The starting design is a 121-residue nanobody that lays its three binding loops, the CDRs, against a helical face of an archaeal thiamine-binding protein domain-containing protein.

Target: MSVIIEFVIVPLGEISLSRYVAQVVKFLDKKGVKYTLTPMATIIEVPTLSEGLKIIEEAHELMFELGAKRVSTTIRIDDRRDKERKMEDKVKSVLEKVKEG

Starting binder: QVQLVESGGGLVQAGGSLRLSCAASGYTDDIFKIGWFRQAPGKEREGVAAMFNTIGLPLYADSVKGRFTISRDKGKNTVYLQMDSLKPEDTATYYCAARRFGSPARYYTQWGQGTQVTVSS

Predicted starting complex, target first:
């Protein structure tokens, strides 16, 4: 089973959000975590909710280490246990329906 | 509980290198950050380098950037501090420390016994 988590981390007191996001994305790449960036959020696929929340809490704290004075983090969790799925499967299904239309 | 044991300290001439090791044992699932602190006689203890346990991202004090590298064994049970281009100012007792998930900011709950690093001119 896997969990899909969407999160947004917004540091206050720093203008360039992309600098903070780039450091987290580098780590996700190195760890082989499946992720997608959208204009609004980072989406990850993890084996367990606990693993996902640990990543997000560490990324939240990183913003303070890099100089943020206040951090706002929003998390949305899709934990479906009735059917195994991946975020790519959700996207593929929608894209296939668009192509057929 | 986590137990931390440092090794690798010693005497080295300025410009030389040392590699410190921190072996972690016990319950390590709850580690949030692990890293290295140092304390010279008459000075306050200061952070040197740290690594977030899950994302593995290193952080460095400005005074050691470009000279020190924190890394981890593939099994994640040993954290290393590679110290290059050592200066007399790096002389200190070096401590490995761990901060657990759920602890207050900057509160490291587990500390090793320390290993002495002495850098001579």
């Amino acid at each position: 089973m896997s969990v899909i988590i969407e999160f947004v981390i917004v540091p206050l007191g720093e203008i360039s959000l992309s600098r903070y996001v780039a450091q987290v994305v580098k780590f996700l790449d190195k760890k082989g975590v499946k992720y997608t960036l959208t204009p609004m959020a980072t989406i990850i696929e993890v084996p367990t909710l606990s693993e996902g929340l640990k990543i997000i809490e560490e990324a939240h704290e990183l913003m303070f280490e890099l100089g943020a004075k206040r951090v706002s983090t929003t998390i949305r969790i899709d934990d479906r246990r009735d059917k195994e799925r991946k975020m790519e499967d959700k996207v593929k299904s929608v894209l296939e329906k668009v192509k057929e239309g | 509980q986590v137990q931390l044991v440092e090794s690798g300290g010693g005497l080295v001439q300025a410009g030389g290198s040392l590699r410190l090791s921190c072996a972690a044992s016990g319950y390590t699932d709850d580690i949030f950050k692990i890293g290295w602190f140092r304390q010279a006689p008459g000075k306050e203890r200061e952070g040197v380098a740290a690594m977030f346990n899950t994302i593995g991202l290193p952080l460095y004090a400005d005074s050691v950037k470009g000279r020190f590298t924190i890394s981890r064994d593939k099994g994640k049970n040993t954290v290393y501090l590679q110290m290059d281009s050592l200066k007399p100012e790096d002389t200190a007792t070096y401590y490995c420390a761990a901060r657990r998930f759920g602890s207050p900011a900057r509160y490291y709950t587990q500390w090793g016994q320390g290993t002495q690093v002495t850098v001579s001119s």

Numbering is sequential along each chain, with no antibody scheme. The binder's CDR2 loop reaches target F27, E58 and L62, while its K33 in CDR1 and R99 in CDR3 form salt bridges with target E65 and E61, respectively. All structures here are models, and the effects on binding are estimates that no experiment has tested.

Mutations are always in the binder. Each mutant is built on the best design so far and compared with it, and its mutations carry forward only if it does better.

## Mutant 1: position 54

Q: Binder T54, in CDR2, rests on target K54 and hydrogen-bonds to target E58. Would T54S be predicted to bind better or worse than the start?

A: Worse, and the model cannot place it reliably. Serine keeps the hydroxyl but lacks the methyl, which may help seat the loop in this pose.

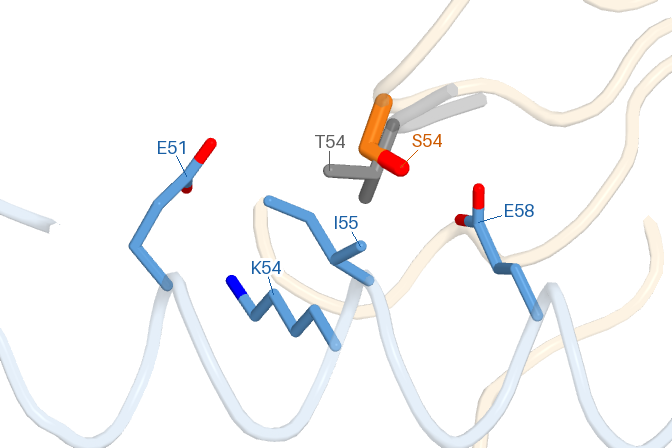
T54S on the earlier pose near target K54 and E58, with the old side chain gray, the new orange and target residues blue. Only one of the repeated predictions is pictured each time, with dashes for its possible hydrogen bonds; the discussion ignores those that don't recur across predictions.

## Mutant 2: positions 32 and 52

Q: Binder F32 (CDR1) lies against target E57, E58 and E61, and binder F52 (CDR2) against target E58, E61 and L62. Do F32H and F52R render the binder less effective?

A: Yes, far less, by prediction, and no dependable pose emerges. Arginine might seem suited to glutamates, but their carbon stems also offer nonpolar surface, which two polar replacements may cover poorly.

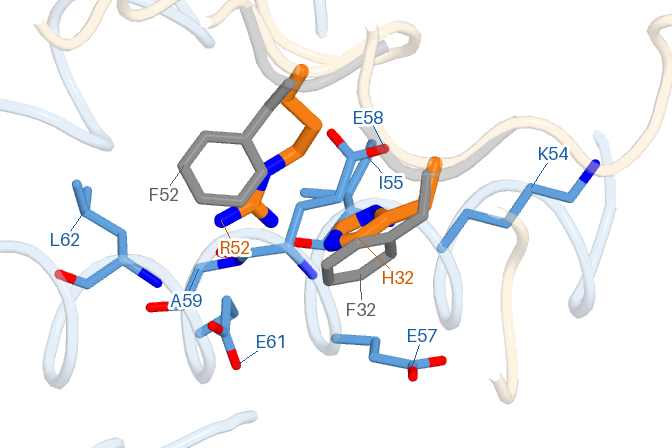
F32H and F52R on the earlier pose, near target E57, E58, E61 and L62.

## Mutant 3: positions 32, 57 and 101

Q: Binder L57 (CDR2) touches target L62, while binder F101 (CDR3) meets target K54, E57 and E58, sharing the last two with binder F32. I'm curious: do F32W, L57S and F101W leave the target more firmly bound?

A: No, far less firmly, the model predicts, and the placement is uncertain. Two tryptophans may crowd one patch, or serine may give up a useful hydrophobic contact.

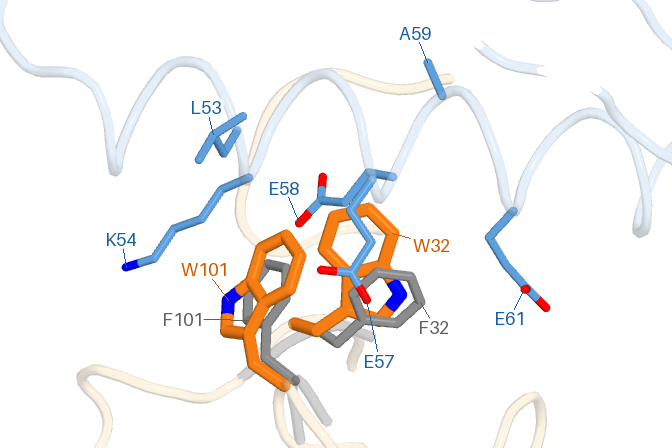
F32W and F101W on the earlier pose, near target K54, E57, E58 and E61.

## Mutant 4: position 101

Q: Binder F101 spans target K54, E57 and E58. Does predicted binding survive F101L intact?

A: No, it weakens greatly, leaving no trustworthy pose. Leucine is also hydrophobic, so this lone mutation suggests that the broad, flat shape of the ring matters.

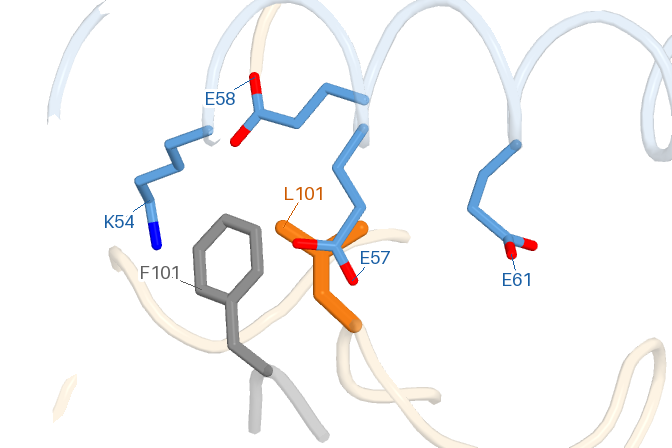
F101L with target K54, E57, E58 and E61.

## Mutant 5: position 57

Q: Binder L57 touches only target L62. Is predicted binding better after L57F, or not?

A: Better, yes, and L57F is kept. The ring retains target L62 and reaches target Q23, probably burying more surface than leucine can.

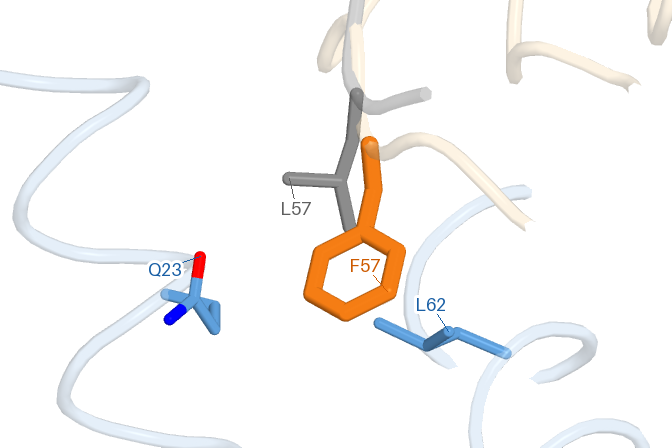
L57F with target Q23 and L62.

## Mutant 6: positions 32, 54, 55 and 101

Q: Binder F32 and F101 cover the patch around target E57 and E58. In CDR2, T54 hydrogen-bonds to target E58, and I55 lies against target F27, I55 and E58. Would F32L, T54S, I55N and F101Y together bind better or worse?

A: Far better, by prediction, and all four are kept. The pose shifts. Binder S54 hydrogen-bonds to target K31 and E58, and binder N55 to the backbone of target F27. Binder Y101 keeps the ring's contacts and adds a hydrogen bond to target E58, while binder L32 touches target E57 and E61.

Elsewhere, binder K33 gains a salt bridge to target E61, binder D29 loses its hydrogen bond to target K54, and binder F57 leaves target Q23. The new polar network plausibly drives the gain, though no single mutation can claim it. T54S hurts alone, so its effect may depend on its neighbors.

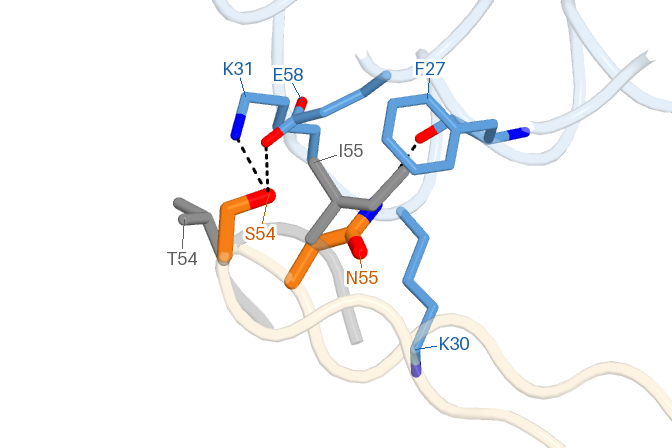
I55N and T54S with target F27, K30, K31 and E58, the old binder laid onto the new pose.

## Mutant 7: position 58

Q: Binder P58, in CDR2, only grazes target K30. Does P58Y render the binder less effective?

A: Yes, much less in the model. Tyrosine finds no lasting partner, and binder N55 loses its hydrogen bond to target F27. Proline's rigidity may hold the loop in shape.

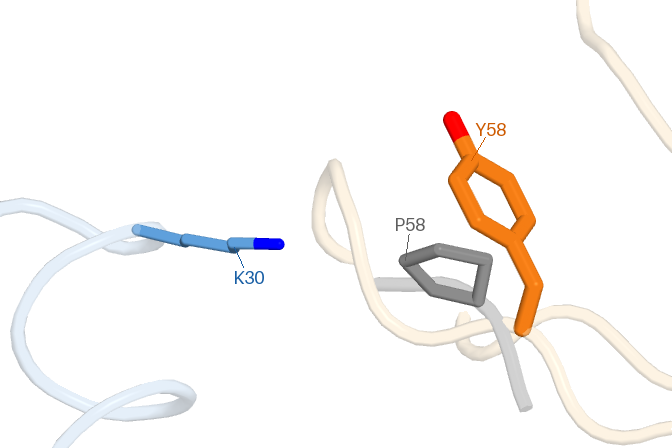
P58Y with target K30.

## Mutant 8: positions 50, 56 and 57

Q: In CDR2, A50 brushes target E65, G56 brushes target K30, and F57 now covers target K26, F27 and K30. I wonder, do A50P, G56E and F57L give a firmer hold?

A: No, a far looser one is predicted, with no settled pose. Losing the ring fits the earlier preference for phenylalanine over leucine, but proline could also distort the backbone.

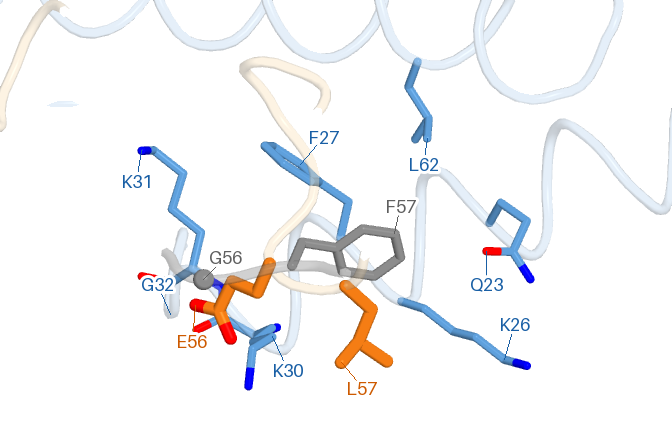
F57L and G56E on the earlier pose, near target K26, F27 and K30.

## Mutant 9: positions 53 and 56

Q: In CDR2, N53 has no persistent target partner, and G56 skims target K30. Does predicted binding survive N53M and G56D intact?

A: Yes, and it improves, so both are kept. Neither new residue makes a firm contact, though binder L32 gains target E58 and binder F52 gains target E65. Aspartate may suit the nearby lysine's charge, but direct contacts do not explain the gain.

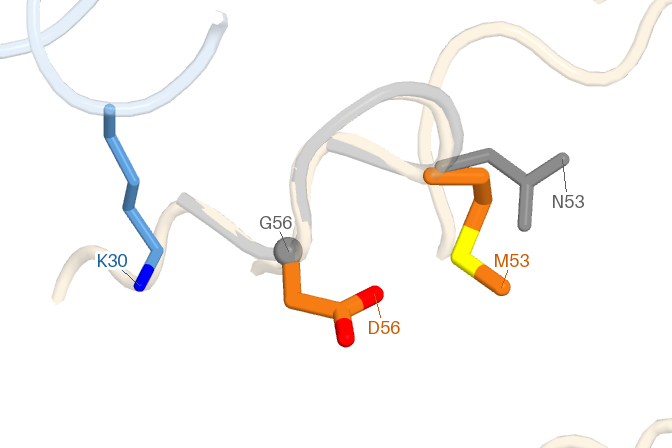
G56D and N53M with target K30.

## Mutant 10: positions 30, 107 and 109

Q: Binder D30 (CDR1) grazes target K54, while binder Y107 and T109 (CDR3) make no regular contact. Is binding better after D30S, Y107G and T109D, or not?

A: Better, the model says, and all three are kept. None holds the target itself, but binder Y108 now rests on and hydrogen-bonds to target E65, and binder F57 reaches target L62. Changing its neighbors may let Y108 settle into place.

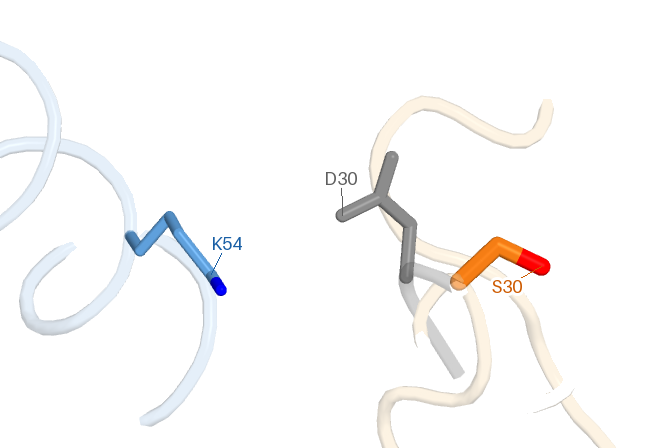
D30S with target K54.

## Mutant 11: positions 50, 55, 57 and 103

Q: Binder N55 hydrogen-bonds to target F27's backbone, and binder F57 covers target K26, F27, K30 and L62. Binder A50 and S103 (CDR3) brush target E65 and E57, respectively. Would A50V, N55Y, F57D and S103I bind better or worse?

A: Far worse, by prediction. Binder D57 forms salt bridges with target K26 and K30, and binder V50 touches target E65, but the backbone hydrogen bond and the ring's hydrophobic contacts vanish. Exposed salt bridges probably cannot repay those losses.

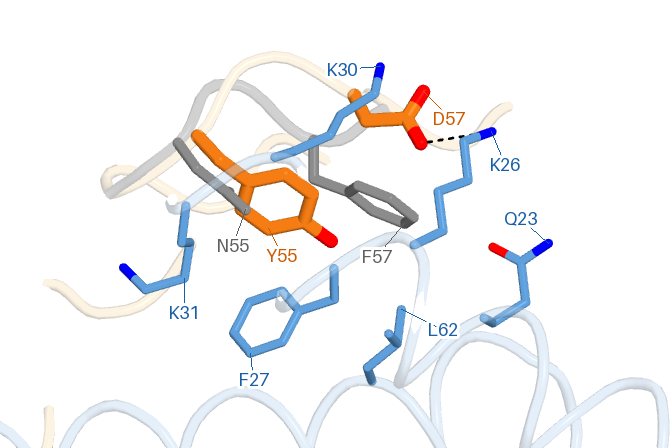
F57D and N55Y with target K26, F27, K30 and L62.

## Mutant 12: positions 54, 55, 56 and 99

Q: Binder S54 and N55 hydrogen-bond to target K31, E58 and F27 between them. Binder D56 skims target K30, and binder R99 pairs with target E61. Do S54N, N55Y, D56E and R99Y make the binder less effective?

A: Yes, far less in the prediction. Binder E56 gains a salt bridge to target K30, but binder Y99 offers target E61 a hydrogen bond without the charge. The bonds to target K31 and F27 disappear, and binder F52 and F57 both leave target F27, suggesting that CDR2 sits less well.

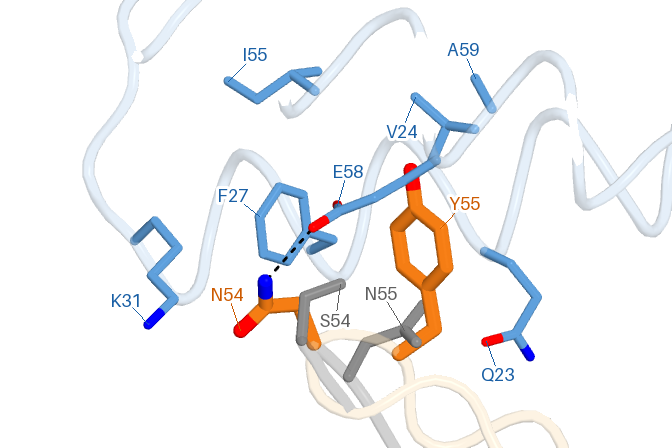
N55Y and S54N with target F27, K31 and E58, the old binder laid onto the new pose.

## Mutant 13: positions 55, 57 and 101

Q: Binder N55 and F57 share target F27 and K30, and binder Y101 rests on target K54, E57 and E58. I'd welcome your view: do N55E, F57N and Y101R tighten the grip?

A: No, the predicted grip is far weaker, and the pose is unresolved. The new charges look complementary to the target, but removing two aromatic rings probably costs too much packing.

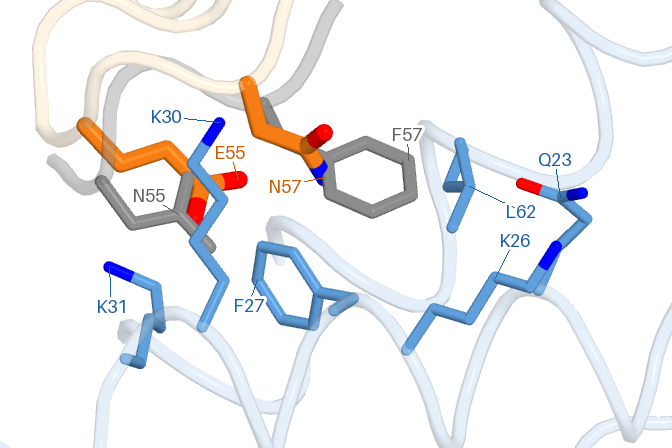
N55E and F57N with target K26, F27, K30 and K31.

## Mutant 14: positions 57 and 103

Q: Binder F57 spans target K26, F27, K30 and L62, and binder S103 grazes target E57. Does predicted binding survive F57V and S103G intact?

A: No, it weakens. Valine reaches only target F27 and K30, and binder Y108 no longer rests on target E65. Valine seems too small, though glycine may also loosen CDR3.

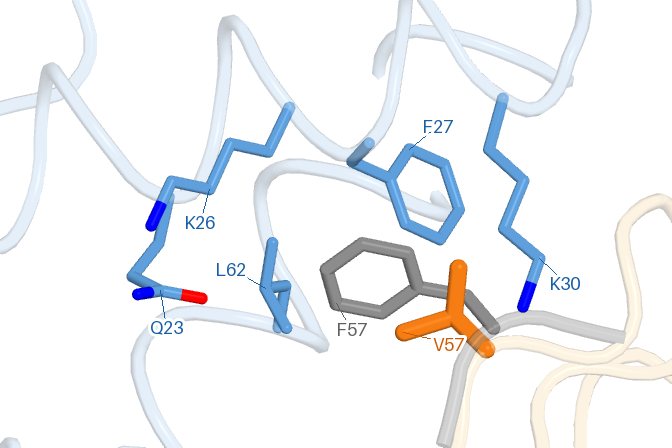
F57V with target K26, F27, K30 and L62.

## Mutant 15: positions 55, 56, 57 and 101

Q: Binder N55, D56 and F57 gather near target K30, with N55 hydrogen-bonded to target F27, and binder Y101 hydrogen-bonds to target E58. Is binding better after N55I, D56G, F57R and Y101F, or not?

A: It is predicted to be far worse. Binder I55 and F101 keep the packing but lose those hydrogen bonds, and binder R57 trades the ring's contacts for a hydrogen bond to target Q23. These losses probably add up.

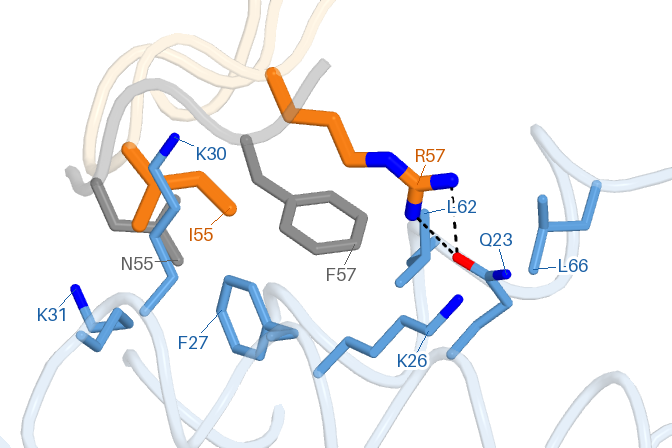
N55I and F57R with target Q23, F27, K30 and K31.

## Mutant 16: positions 55 and 57

Q: Binder N55 bonds to target F27's backbone, and binder F57 stretches from target K26 to L62. Would N55T with F57Y bind better or worse?

A: Far worse in the model. Tyrosine keeps the ring's contacts and adds a hydrogen bond to target Q23, while threonine loses the backbone bond and its contact with target K30. That points toward N55T, although the pair is never separated.

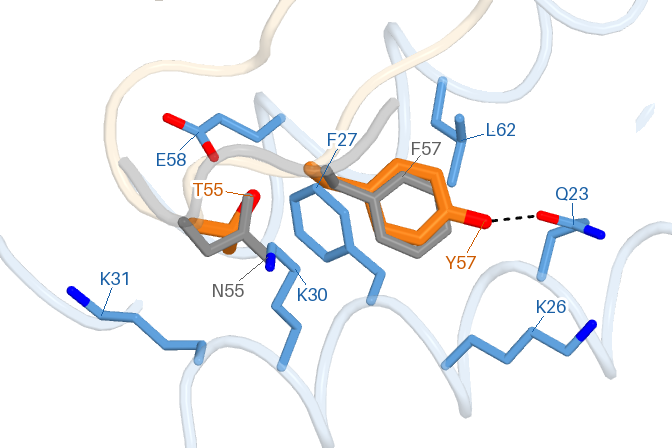
F57Y and N55T with target Q23, F27, K30 and K31.

## Mutant 17: positions 52, 54 and 56

Q: Binder F52 touches target F27, E58, E61, L62 and E65. Binder S54 bonds to target K31 and E58, and binder D56 skims target K30. Do F52G, S54D and D56S render the binder less effective?

A: Yes, far less by prediction, with no convincing pose. Glycine likely leaves a central hole, and aspartate at 54 may repel target E58.

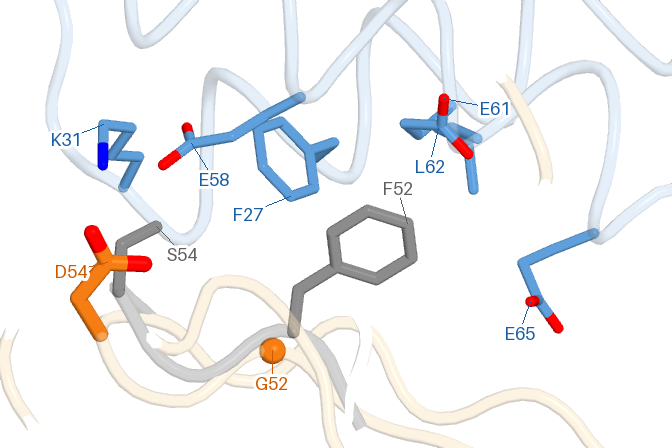
F52G and S54D on the earlier pose, near target F27, K31, E58 and L62.

## Mutant 18: positions 52, 59 and 108

Q: Binder F52, L59 (CDR2) and Y108 all touch target E65, and the first two also meet target L62. Do you think F52I, L59I and Y108N hold the target more firmly?

A: No, less firmly, the model estimates. Binder I59 keeps leucine's contacts, but binder I52 misses target E61 and E65, and binder N108 loses touch. Reduced cover around target E65 is a plausible cause.

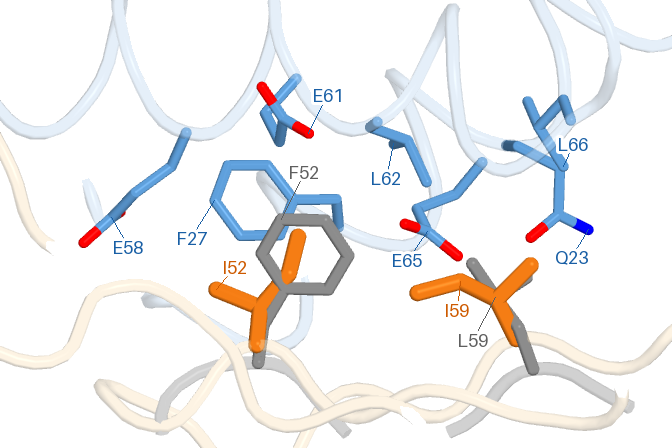
F52I and L59I with target F27, E61, L62 and E65.

## Mutant 19: position 99

Q: Binder R99 lies along target E61 and forms a salt bridge with it. Does predicted binding survive R99Y intact?

A: No, it weakens. Tyrosine still touches and hydrogen-bonds to target E61, but the charge pairing is gone and binder Y108 stops resting on target E65. Positive charge appears to suit this acidic patch.

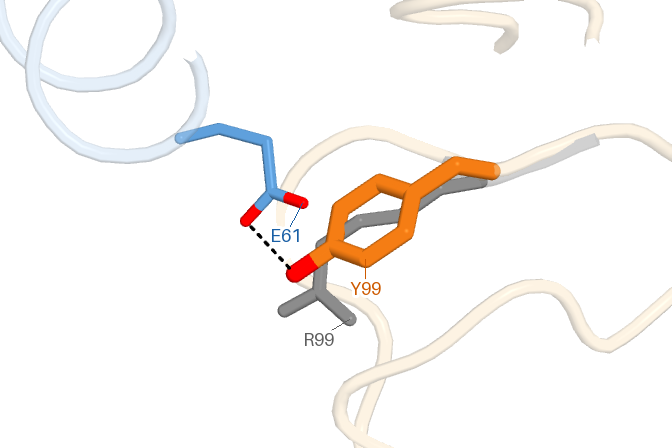
R99Y with target E61.

## What this target asks of a binder

The best design overall is mutant 10, which carries D30S, F32L, N53M, T54S, I55N, G56D, L57F, F101Y, Y107G and T109D. It is predicted to bind far better than the start, with a confidently modeled interface.

Final binder: QVQLVESGGGLVQAGGSLRLSCAASGYTDSILKIGWFRQAPGKEREGVAAMFMSNDFPLYADSVKGRFTISRDKGKNTVYLQMDSLKPEDTATYYCAARRYGSPARGYDQWGQGTQVTVSS

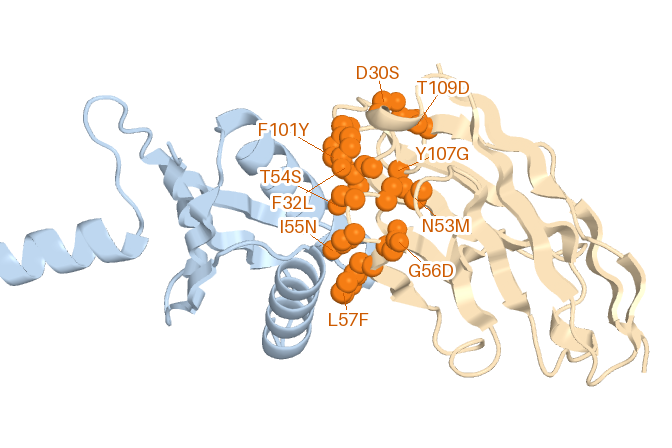
The final complex, with the target pale blue, the binder pale orange and side chains that differ from the start as orange spheres.

The predictions favor aromatic rings laid across the target's helices: binder F52 at the center, binder F57 over target K26, F27, K30 and L62, and binder Y101 over target K54, E57 and E58. Single mutations support the rings at 57 and 101, while the evidence at 52 comes from combinations. Binder L32 and L59 add nonpolar cover.

Around these rings, the models favor well-placed polar groups: binder S54 between target K31 and E58, binder N55 at the backbone of target F27, and binder Y108 at target E65. Binder K33 and R99 supply positive charge to the acidic patch of target E61 and E65, and binder P58 may support CDR2's shape.

The predictions argue against shrinking the rings, trading them for charges, or replacing N55, P58 or R99 in the final binder. On this target, a new salt bridge or hydrogen bond does not appear to compensate for disturbing the packing and bonds around F27.